# Building a minibinder along the sheet of adenosylcobinamide kinase

The starting design is an 87-residue minibinder with three helices and one strand. The strand pairs, backbone to backbone, with two strands of the target, an adenosylcobinamide kinase from Actinomycetes. Helix 2 lies across the neighbouring surface, and helices 1 and 3 make smaller contacts.

Target sequence: MRYLATSVPDPADLDFAERIAKHRDRRPGSWTVVESADPATVLRGPAFDGATLVDDIGTWLTARIDARDAWESPRGTVTPDTDALVAAVAAYPRRLIIVTPEVGMGVVPATRSGRLFRDEIGTLNQRLAHTCDEAFLVVAGLPLRLK

Starting binder: QTEEERRRNRKFLFFNPPSPEEFETEEEREEWEEQHERFIEAIMEIVEEDEEEEGEDMDEEEVEEENEELIEAFEEIGEKWREKRNQ

Predicted starting complex, target first:
């Protein structure tokens, strides 16, 4: 099993390294863990002999918006990044598990950055669901098969 | 790809509840992270068990049985999450 952790170091978060270590210690020792992974890049590289888990798309998208300094930018500014991810997922030849936040049923966020994230992740999630073979919505701790 | 290869190489998308925008306490953050970790571990346990059972010689009947086992495992995970949320 290859595990892609998508969180990116935050210089202002002094506890980041400690949280990564705790997260790593909970996983089986036989797993290959890639910290601060960019799945759009990793999935275009050599295929892993086994399953790959991407955890998660929400953290990844936040990091892409941060990297472009795009929280004040128009919707669509991160489309090159999300296009690359969708293409990488579609082309990847081995077993893949992707975790992403569901945001379509919630209250509209009060902040501009919250609304931007909701719109961007919602669009990306629709594309990922189309690309993947199976999709599940977890509601109240229950998995609901969507396709 | 063959039917067996497509099943072996399936791509899954799991929609998880979003985290709160902010946590009021460090304990709330830690509880959310623990729940998320248990969810990840359960998914990975299912995938690893499914991978180990998928030998090169699986037939159509074995594939159907593994699909049912996977669905049952997710239902069990959901029940465990409900129990914890009710406590």
């Amino acid at each position: 099993m290859r595990y892609l952790a998508t969180s990116v170091p935050d210089p202002a978060d002094l506890d980041f390294a400690e949280r990564i270590a705790k997260h790593r210690d909970r996983r089986p020792g036989s797993w290959t863990v890639v910290e601060s992974a960019d799945p759009a890049t990793v999935l275009r590289g050599p295929a892993f002999d086994g399953a790959t888990l991407v955890d998660d798309i929400g953290t990844w998208l936040t990091a892409r918006i941060d990297a472009r300094d795009a929280w004040e930018s128009p919707r669509g500014t991160v489309t090159p990044d999300t296009d690359a991810l969708v293409a990488a997922v579609a082309a990847y030849p081995r077993r893949l598990i992707i975790v992403t936040p569901e945001v379509g049923m919630g209250v509209v966020p009060a902040t501009r950055s919250g609304r931007l994230f909701r719109d961007e992740i919602g669009t990306l999630n629709q594309r990922l669901a189309h690309t993947c073979d199976e999709a599940f919505l977890v509601v109240a701790g229950l998995p609901l098969r969507l396709k | 790809q063959t039917e067996e290869e497509r099943r072996r190489n399936r791509k899954f998308l799991f929609f998880n509840p979003p985290s709160p925008e902010e946590f009021e306490t460090e304990e709330e953050r830690e509880e959310w992270e623990e729940q998320h970790e248990r969810f990840i571990e359960a998914i990975m346990e299912i995938v690893e068990e499914d991978e180990e059972e998928e030998g090169e010689d699986m037939d159509e009947e074995e594939v159907e049985e593994e699909n049912e086992e996977l669905i049952e495992a997710f239902e069990e995970i959901g029940e465990k999450w409900r129990e914890k949320r009710n406590q």

All structures here are computed, and every effect on binding is a prediction drawn from them, not a measurement. Each step makes swaps in the current lead, the best binder so far.

## Helix 3 and the central strand

Step 1 makes W81→I, R82→L and R85→A in helix 3. Of these, only R82 grazes the target, at A140. Should the variant bind worse than the start?

Result: No, predicted binding is about the same, and the start stays the lead. None of the new side chains makes steady contact, which probably explains the indifference.

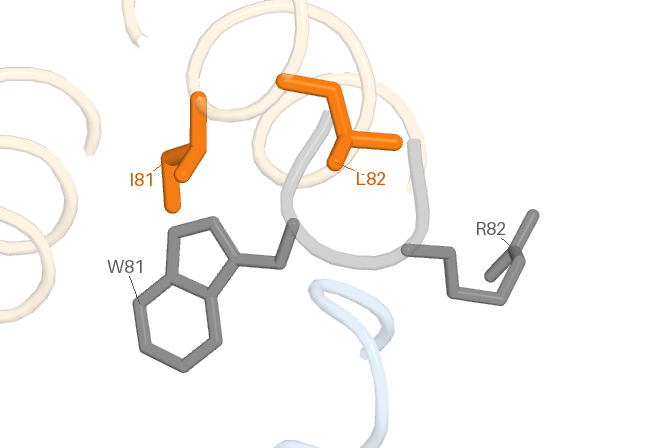
W81→I and R82→L, with no target residue near enough to draw; close-ups show old side chains gray, new ones orange and target residues blue. These views use one predicted model apiece and draw its polar contacts as dashes; only those that persist from model to model count as bonds in the text.

Step 2 makes L13→Q and F14→I. L13 fills a pocket lined by target I98, T100, L128, A129, C132 and A135, while F14 rests against target I97 and F136. Does this compromise recognition?

Result: No, predicted recognition improves, and both swaps carry forward. Q13 stays in the pocket and hydrogen bonds to the target backbone at N125 and A129, which may offset the cost of burying an amide. I14 keeps the contact with target F136. Either swap could be responsible.

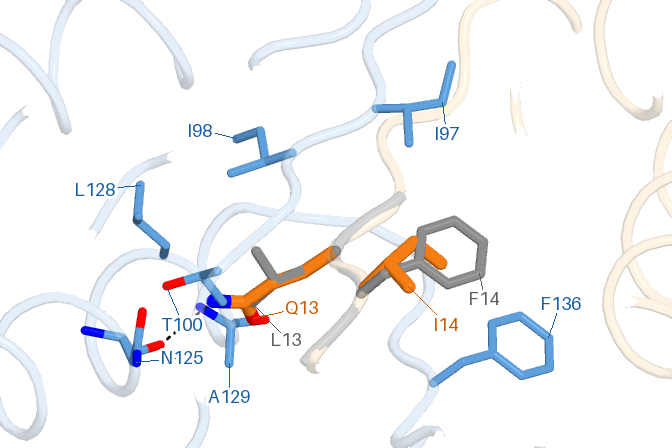
L13→Q and F14→I among target I97, I98, N125, A129 and F136.

Step 3 makes N9→L, F12→R and F74→L. N9 hydrogen bonds to the target backbone at P93 and R95, F12 lies against target I97, E134 and F136, and F74 touches that same F136. Stronger or weaker?

Result: Much weaker, by prediction, so the lead stands. L9 loses the hydrogen bonds, R12 slides over to target V89 and C132, and L74 moves to target P143. Stripping aromatic cover from target F136 may contribute.

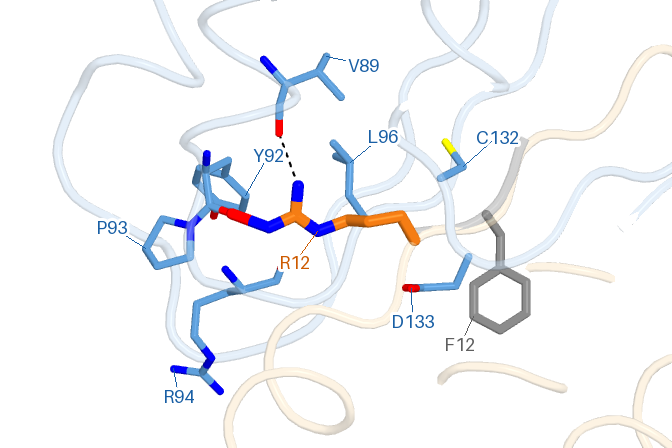
F12→R near target V89, L96, C132 and D133.

Step 4 makes K11→M, E51→W, E54→Y and I71→Y. K11 hydrogen bonds to the target backbone at V89, A90 and Y92. E51 bonds to the backbone of target A51, E54 pairs with target R95, and I71 touches target E134 and R145. Good or bad for binding?

Result: Bad, the prediction says, and the lead stays. The pose shifts, putting M11 in the pocket Q13 held. W51 leans on target R95, and neither tyrosine finds steady contact. Losing several polar anchors at once plausibly unseats the binder.

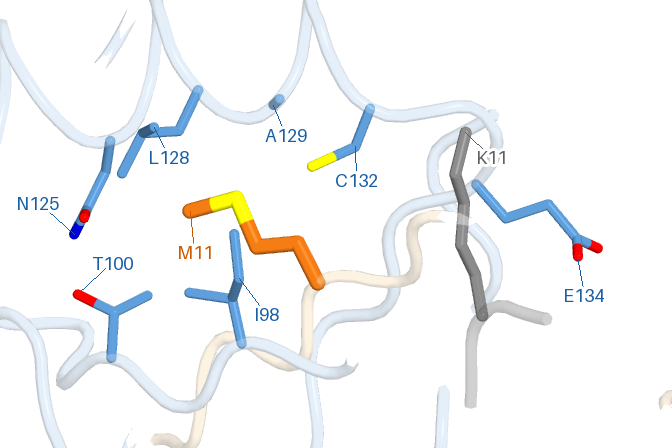
K11→M beside target T100, L128, A129 and C132.

## The strand and its flanking helices

Step 5 makes F12→R, E37→R, R38→Q and E54→A. F12 covers target I97, E134 and F136, and E37 touches target H23. R38 sits by the like-charged target R26, while E54 pairs with target R95. How does this set rate?

Result: Most likely beneficial for predicted binding, and all four carry forward. This time R12 stays put and forms a salt bridge with target E134, while R37 forms one with target D13. Q38 and A54 make no steady contact. Better charge matching is a reasonable explanation, and F12→R evidently depends on its company.

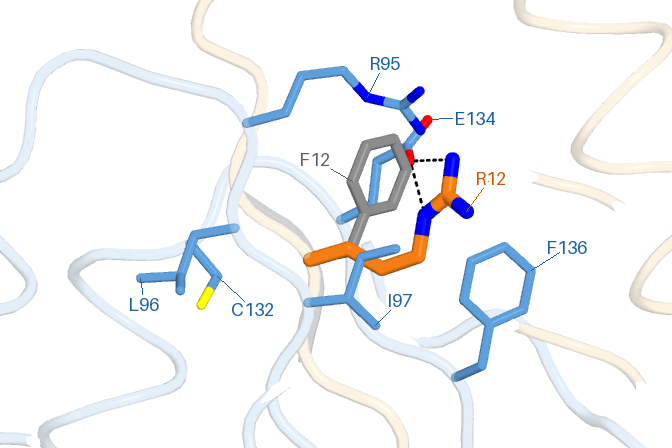
F12→R beside target R95, E134 and F136.

Step 6 makes K11→R and P17→L. K11 bonds to the target backbone around V89 and D133, and P17 touches target V138. Is this a gain-of-binding variant?

Result: Yes, a gain is predicted, and it becomes the current lead. The strand slips by one residue. R11 now pairs with target E134, R12 takes over the old K11 site, and I14 enters the pocket. L17 touches target V99 and V138 and pairs with the target backbone at T100 and E102. Unlike proline, leucine can donate a backbone hydrogen bond, which may favor this alignment.

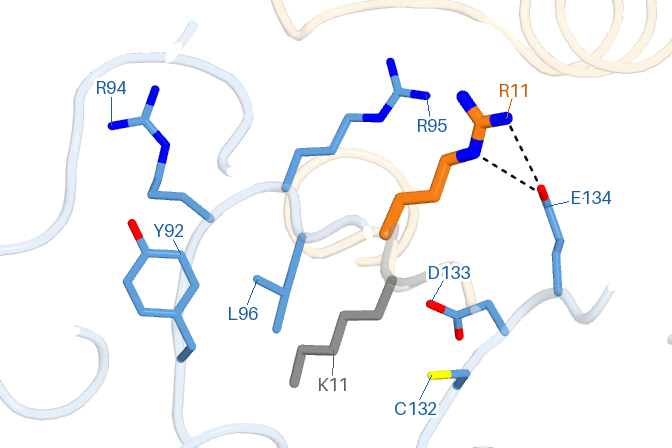
K11→R near target R95, L96 and E134.

Step 7 makes R10→T, R37→N, E45→Q and E75→Q. R10 contacts target A90 and P93, R37 touches target F16, E45 brushes target H23, and E75 meets target P143. Should this bind worse than the current lead?

Result: No, it is predicted to bind about equally, and the lead is unchanged. T10 and Q75 keep their proline contacts, while N37 and Q45 offer little. These four charges appear dispensable as a group.

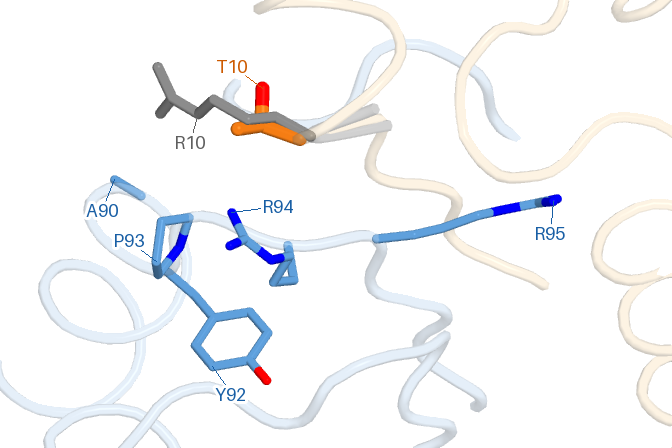
R10→T beside target A90 and P93.

Step 8 makes H36→R, E41→F and I71→M. H36 hydrogen bonds to target D55, E41 pairs with target R19, and I71 touches target F136 and P143. Does recognition suffer?

Result: No, modelled recognition is essentially unaffected, so the lead stays. R36 pairs with target D55 and D56, F41 trades its salt bridge for contact with target F16, R19 and W31, and M71 also reaches target L144. The extra contacts bring no clear benefit.

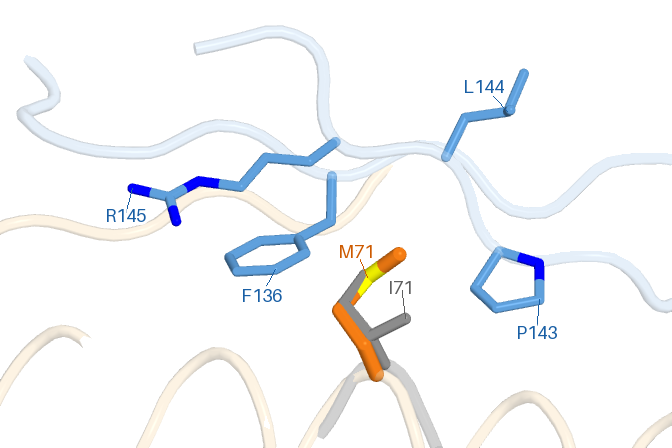
I71→M against target F136, P143 and L144.

## The pocket and the sheet face

Step 9 makes I14→L, F15→L and L17→W. I14 fills the pocket, F15 covers target I97 and F136, and L17 touches target V99 and V138. Stronger or weaker?

Result: Weaker, as modelled, and the lead holds. Both leucines keep the old partners, but W17 loses target V138. Fit may matter too: leucine suits a strand less than branched isoleucine and covers less surface than phenylalanine.

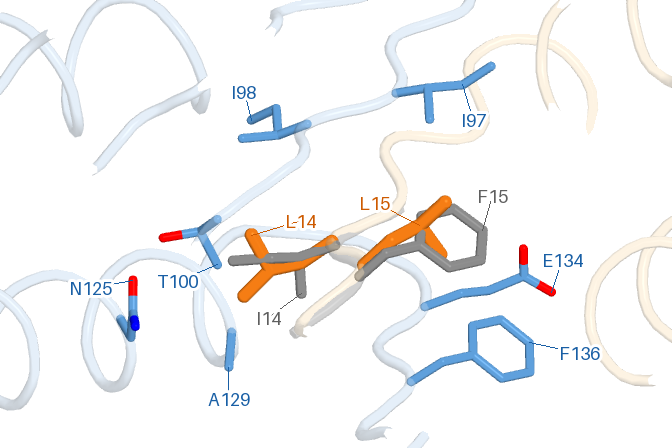
I14→L and F15→L among target I97, I98, A129 and F136.

Step 10 makes Q13→R, V47→W and E75→R. Q13 hydrogen bonds to target R95 and E134, V47 nestles against target M1, R95 and I97, and E75 touches target P143. Good or bad?

Result: Very bad for predicted binding, so none is kept. R13 loses those side-chain hydrogen bonds and brings a positive charge near target R95, while binder R11 loses its salt bridge. W47 extends to target A51 and T52, and R75 retains its contact. Repulsion and crowding are both plausible causes.

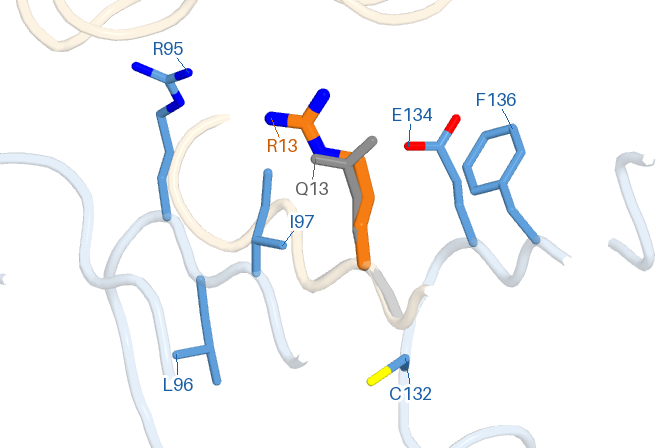
Q13→R beside target R95, I97 and E134.

Step 11 makes R12→Y and I14→F. R12 touches target V89, L96 and C132 and bonds to the backbone of target T131, while I14 occupies the pocket. How does this pair rate?

Result: Most likely harmful, by prediction, and the lead stays. Y12 finds other backbone partners at target V89 and Y92, and F14 adds target N125. The contacts don't explain the decline, though a ring may be too bulky for the pocket.

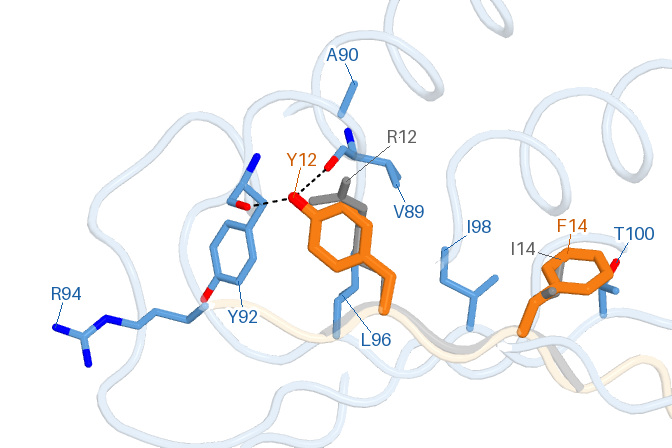
R12→Y and I14→F near target V89, Y92, I98 and T100.

## The rim and the adjoining sheet

Step 12 makes E21→H and E48→R. E21 touches target P109 and pairs with target R118. E48 pairs with target R27 and hydrogen bonds to target S30 and W31. Does this variant gain binding?

Result: No, the predicted effect is neutral, leaving the lead in place. H21 loses steady contact, and R48 still touches target W31 but nears the like-charged target R26. The lost salt bridges may be too exposed to matter much.

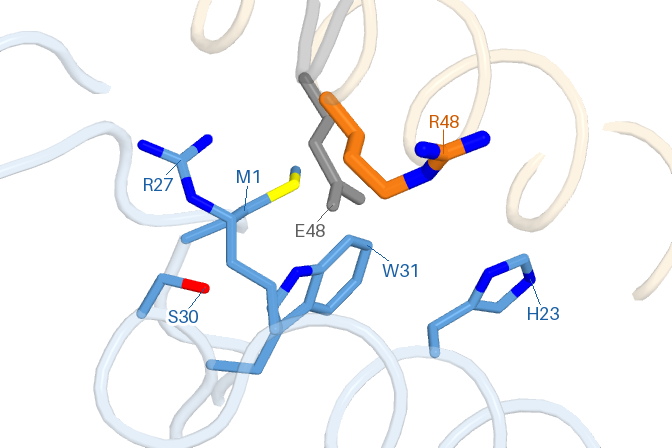
E48→R near target R27, S30 and W31.

Step 13 makes N9→W, I14→M, M44→F and N67→F. N9 pairs with the backbone of target R95, and I14 fills the pocket. M44 touches target M1, Y3, I20, W31 and L53, while N67 hydrogen bonds to target E134. Should this bind worse?

Result: Yes, far worse in the prediction, so the lead stands. W9 and F67 lose those hydrogen bonds, M14 loses target I98, and F44 loses target Y3 and L53. The larger side chains seem to fit less snugly, though no single culprit is isolated.

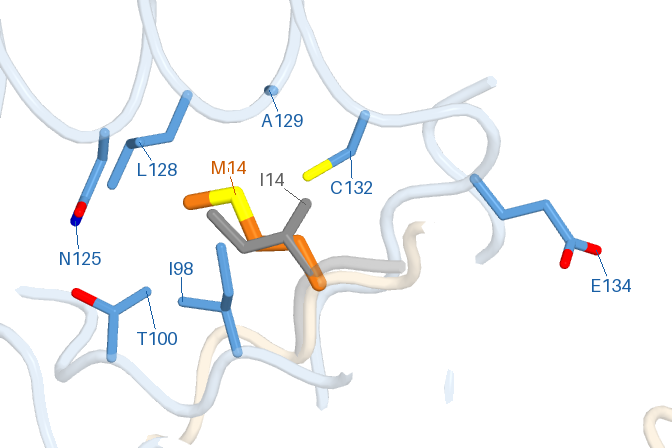
I14→M among target I98, T100, L128 and C132.

Step 14 makes F15→L, E51→D, E64→Q and E66→A. F15 covers target I97 and F136, and E51 contacts target G50 and A51. E64 and E66 pair with target R145 and R95, respectively. Is recognition compromised?

Result: Yes, severely, according to the prediction, and the lead stays. L15 keeps its partners and D51 keeps only a hydrogen bond, but both salt bridges vanish. Their loss may compound the smaller side chain at 15.

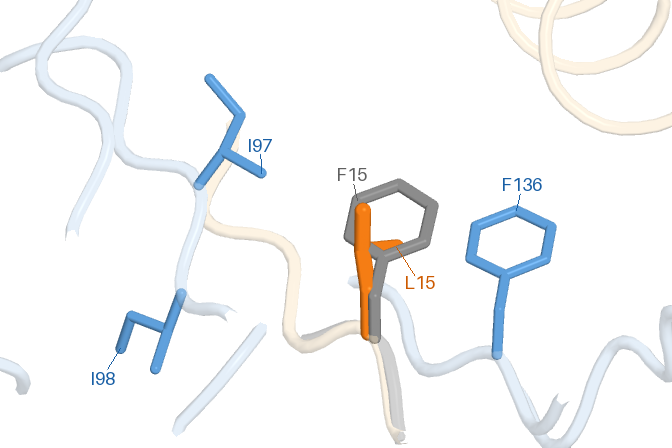
F15→L against target I97, I98 and F136.

## The loop, helix 3 and the strand

Step 15 makes S19→P, E24→P and I71→M. S19 touches target P101, E24 has no steady partner, and I71 rests on target F136 and P143. Stronger or weaker?

Result: Stronger, as predicted, and all three carry forward. P19 meets target E102, P24 stays clear, and M71 adds target L144. Since I71→M also appears in neutral step 8, the prolines may be helping by stiffening the loop.

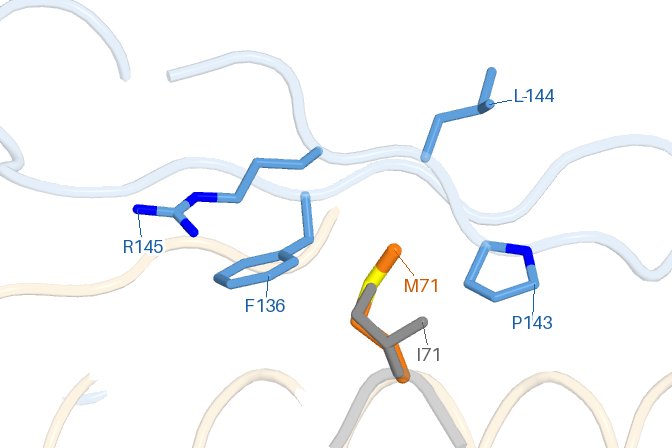
I71→M beside target F136, P143 and L144.

Step 16 makes I14→K, F15→N and F74→Y. I14 fills the pocket, F15 covers target I97 and F136, and F74 touches target V138 and P143. Good or bad?

Result: Very bad, by prediction, and the lead holds. The variant settles into no reliable pose, so its contacts are unknown. Burying a charge and removing a hydrophobic ring would both be expected to disrupt the strand's fit.

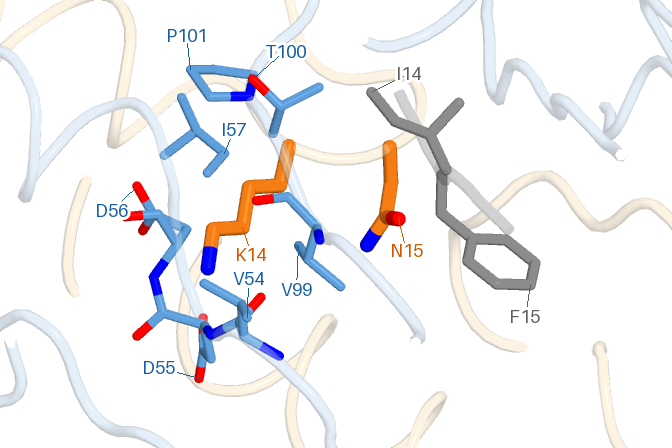
I14→K and F15→N laid onto the earlier pose, with target D55, I57, V99 and T100.

## What this target wants

The best design comes from step 15 and combines the swaps of steps 2, 5, 6 and 15. It is predicted to bind far better than the start, with a confidently modelled interface.

Final binder: QTEEERRRNRRRQIFNLPPPEEFPTEEEREEWEEQHRQFIEAIMEIVEEDEEEAGEDMDEEEVEEENEELMEAFEEIGEKWREKRNQ

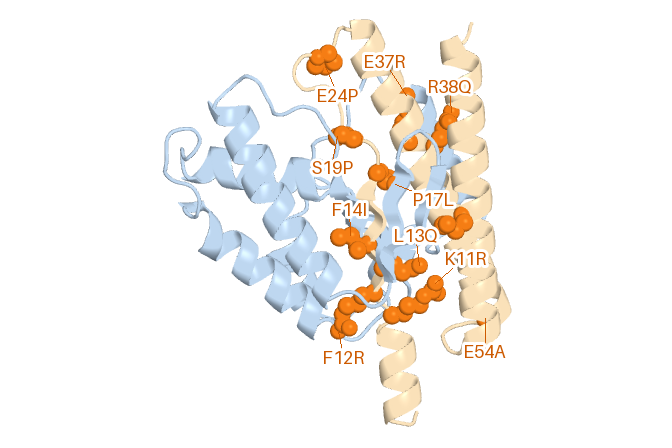
The whole final complex, with the target pale blue, the binder pale orange and side chains that differ from the start as orange spheres.

The predictions favor a strand paired with the target backbone from binder position 11 through 17. In the final alignment, that means arginines at 11 and 12, a neutral hydrogen-bonding side chain at 13, isoleucine in the pocket at 14, phenylalanine over target I97 and F136 at 15, and leucine at 17.

Around the strand, they favor modest hydrophobic side chains at binder 44 and 47, acids at 64 and 66 facing target arginines, and prolines in the following loop. Binder positions 21, 48, 81, 82 and 85 look tolerant.

The predictions argue against bulk or charge in the pocket, shrinking binder F15, adding arginine at 13, and trading the hydrogen bonds at 9 and 67 for rings. Because the swaps come in groups, each of these preferences remains an inference.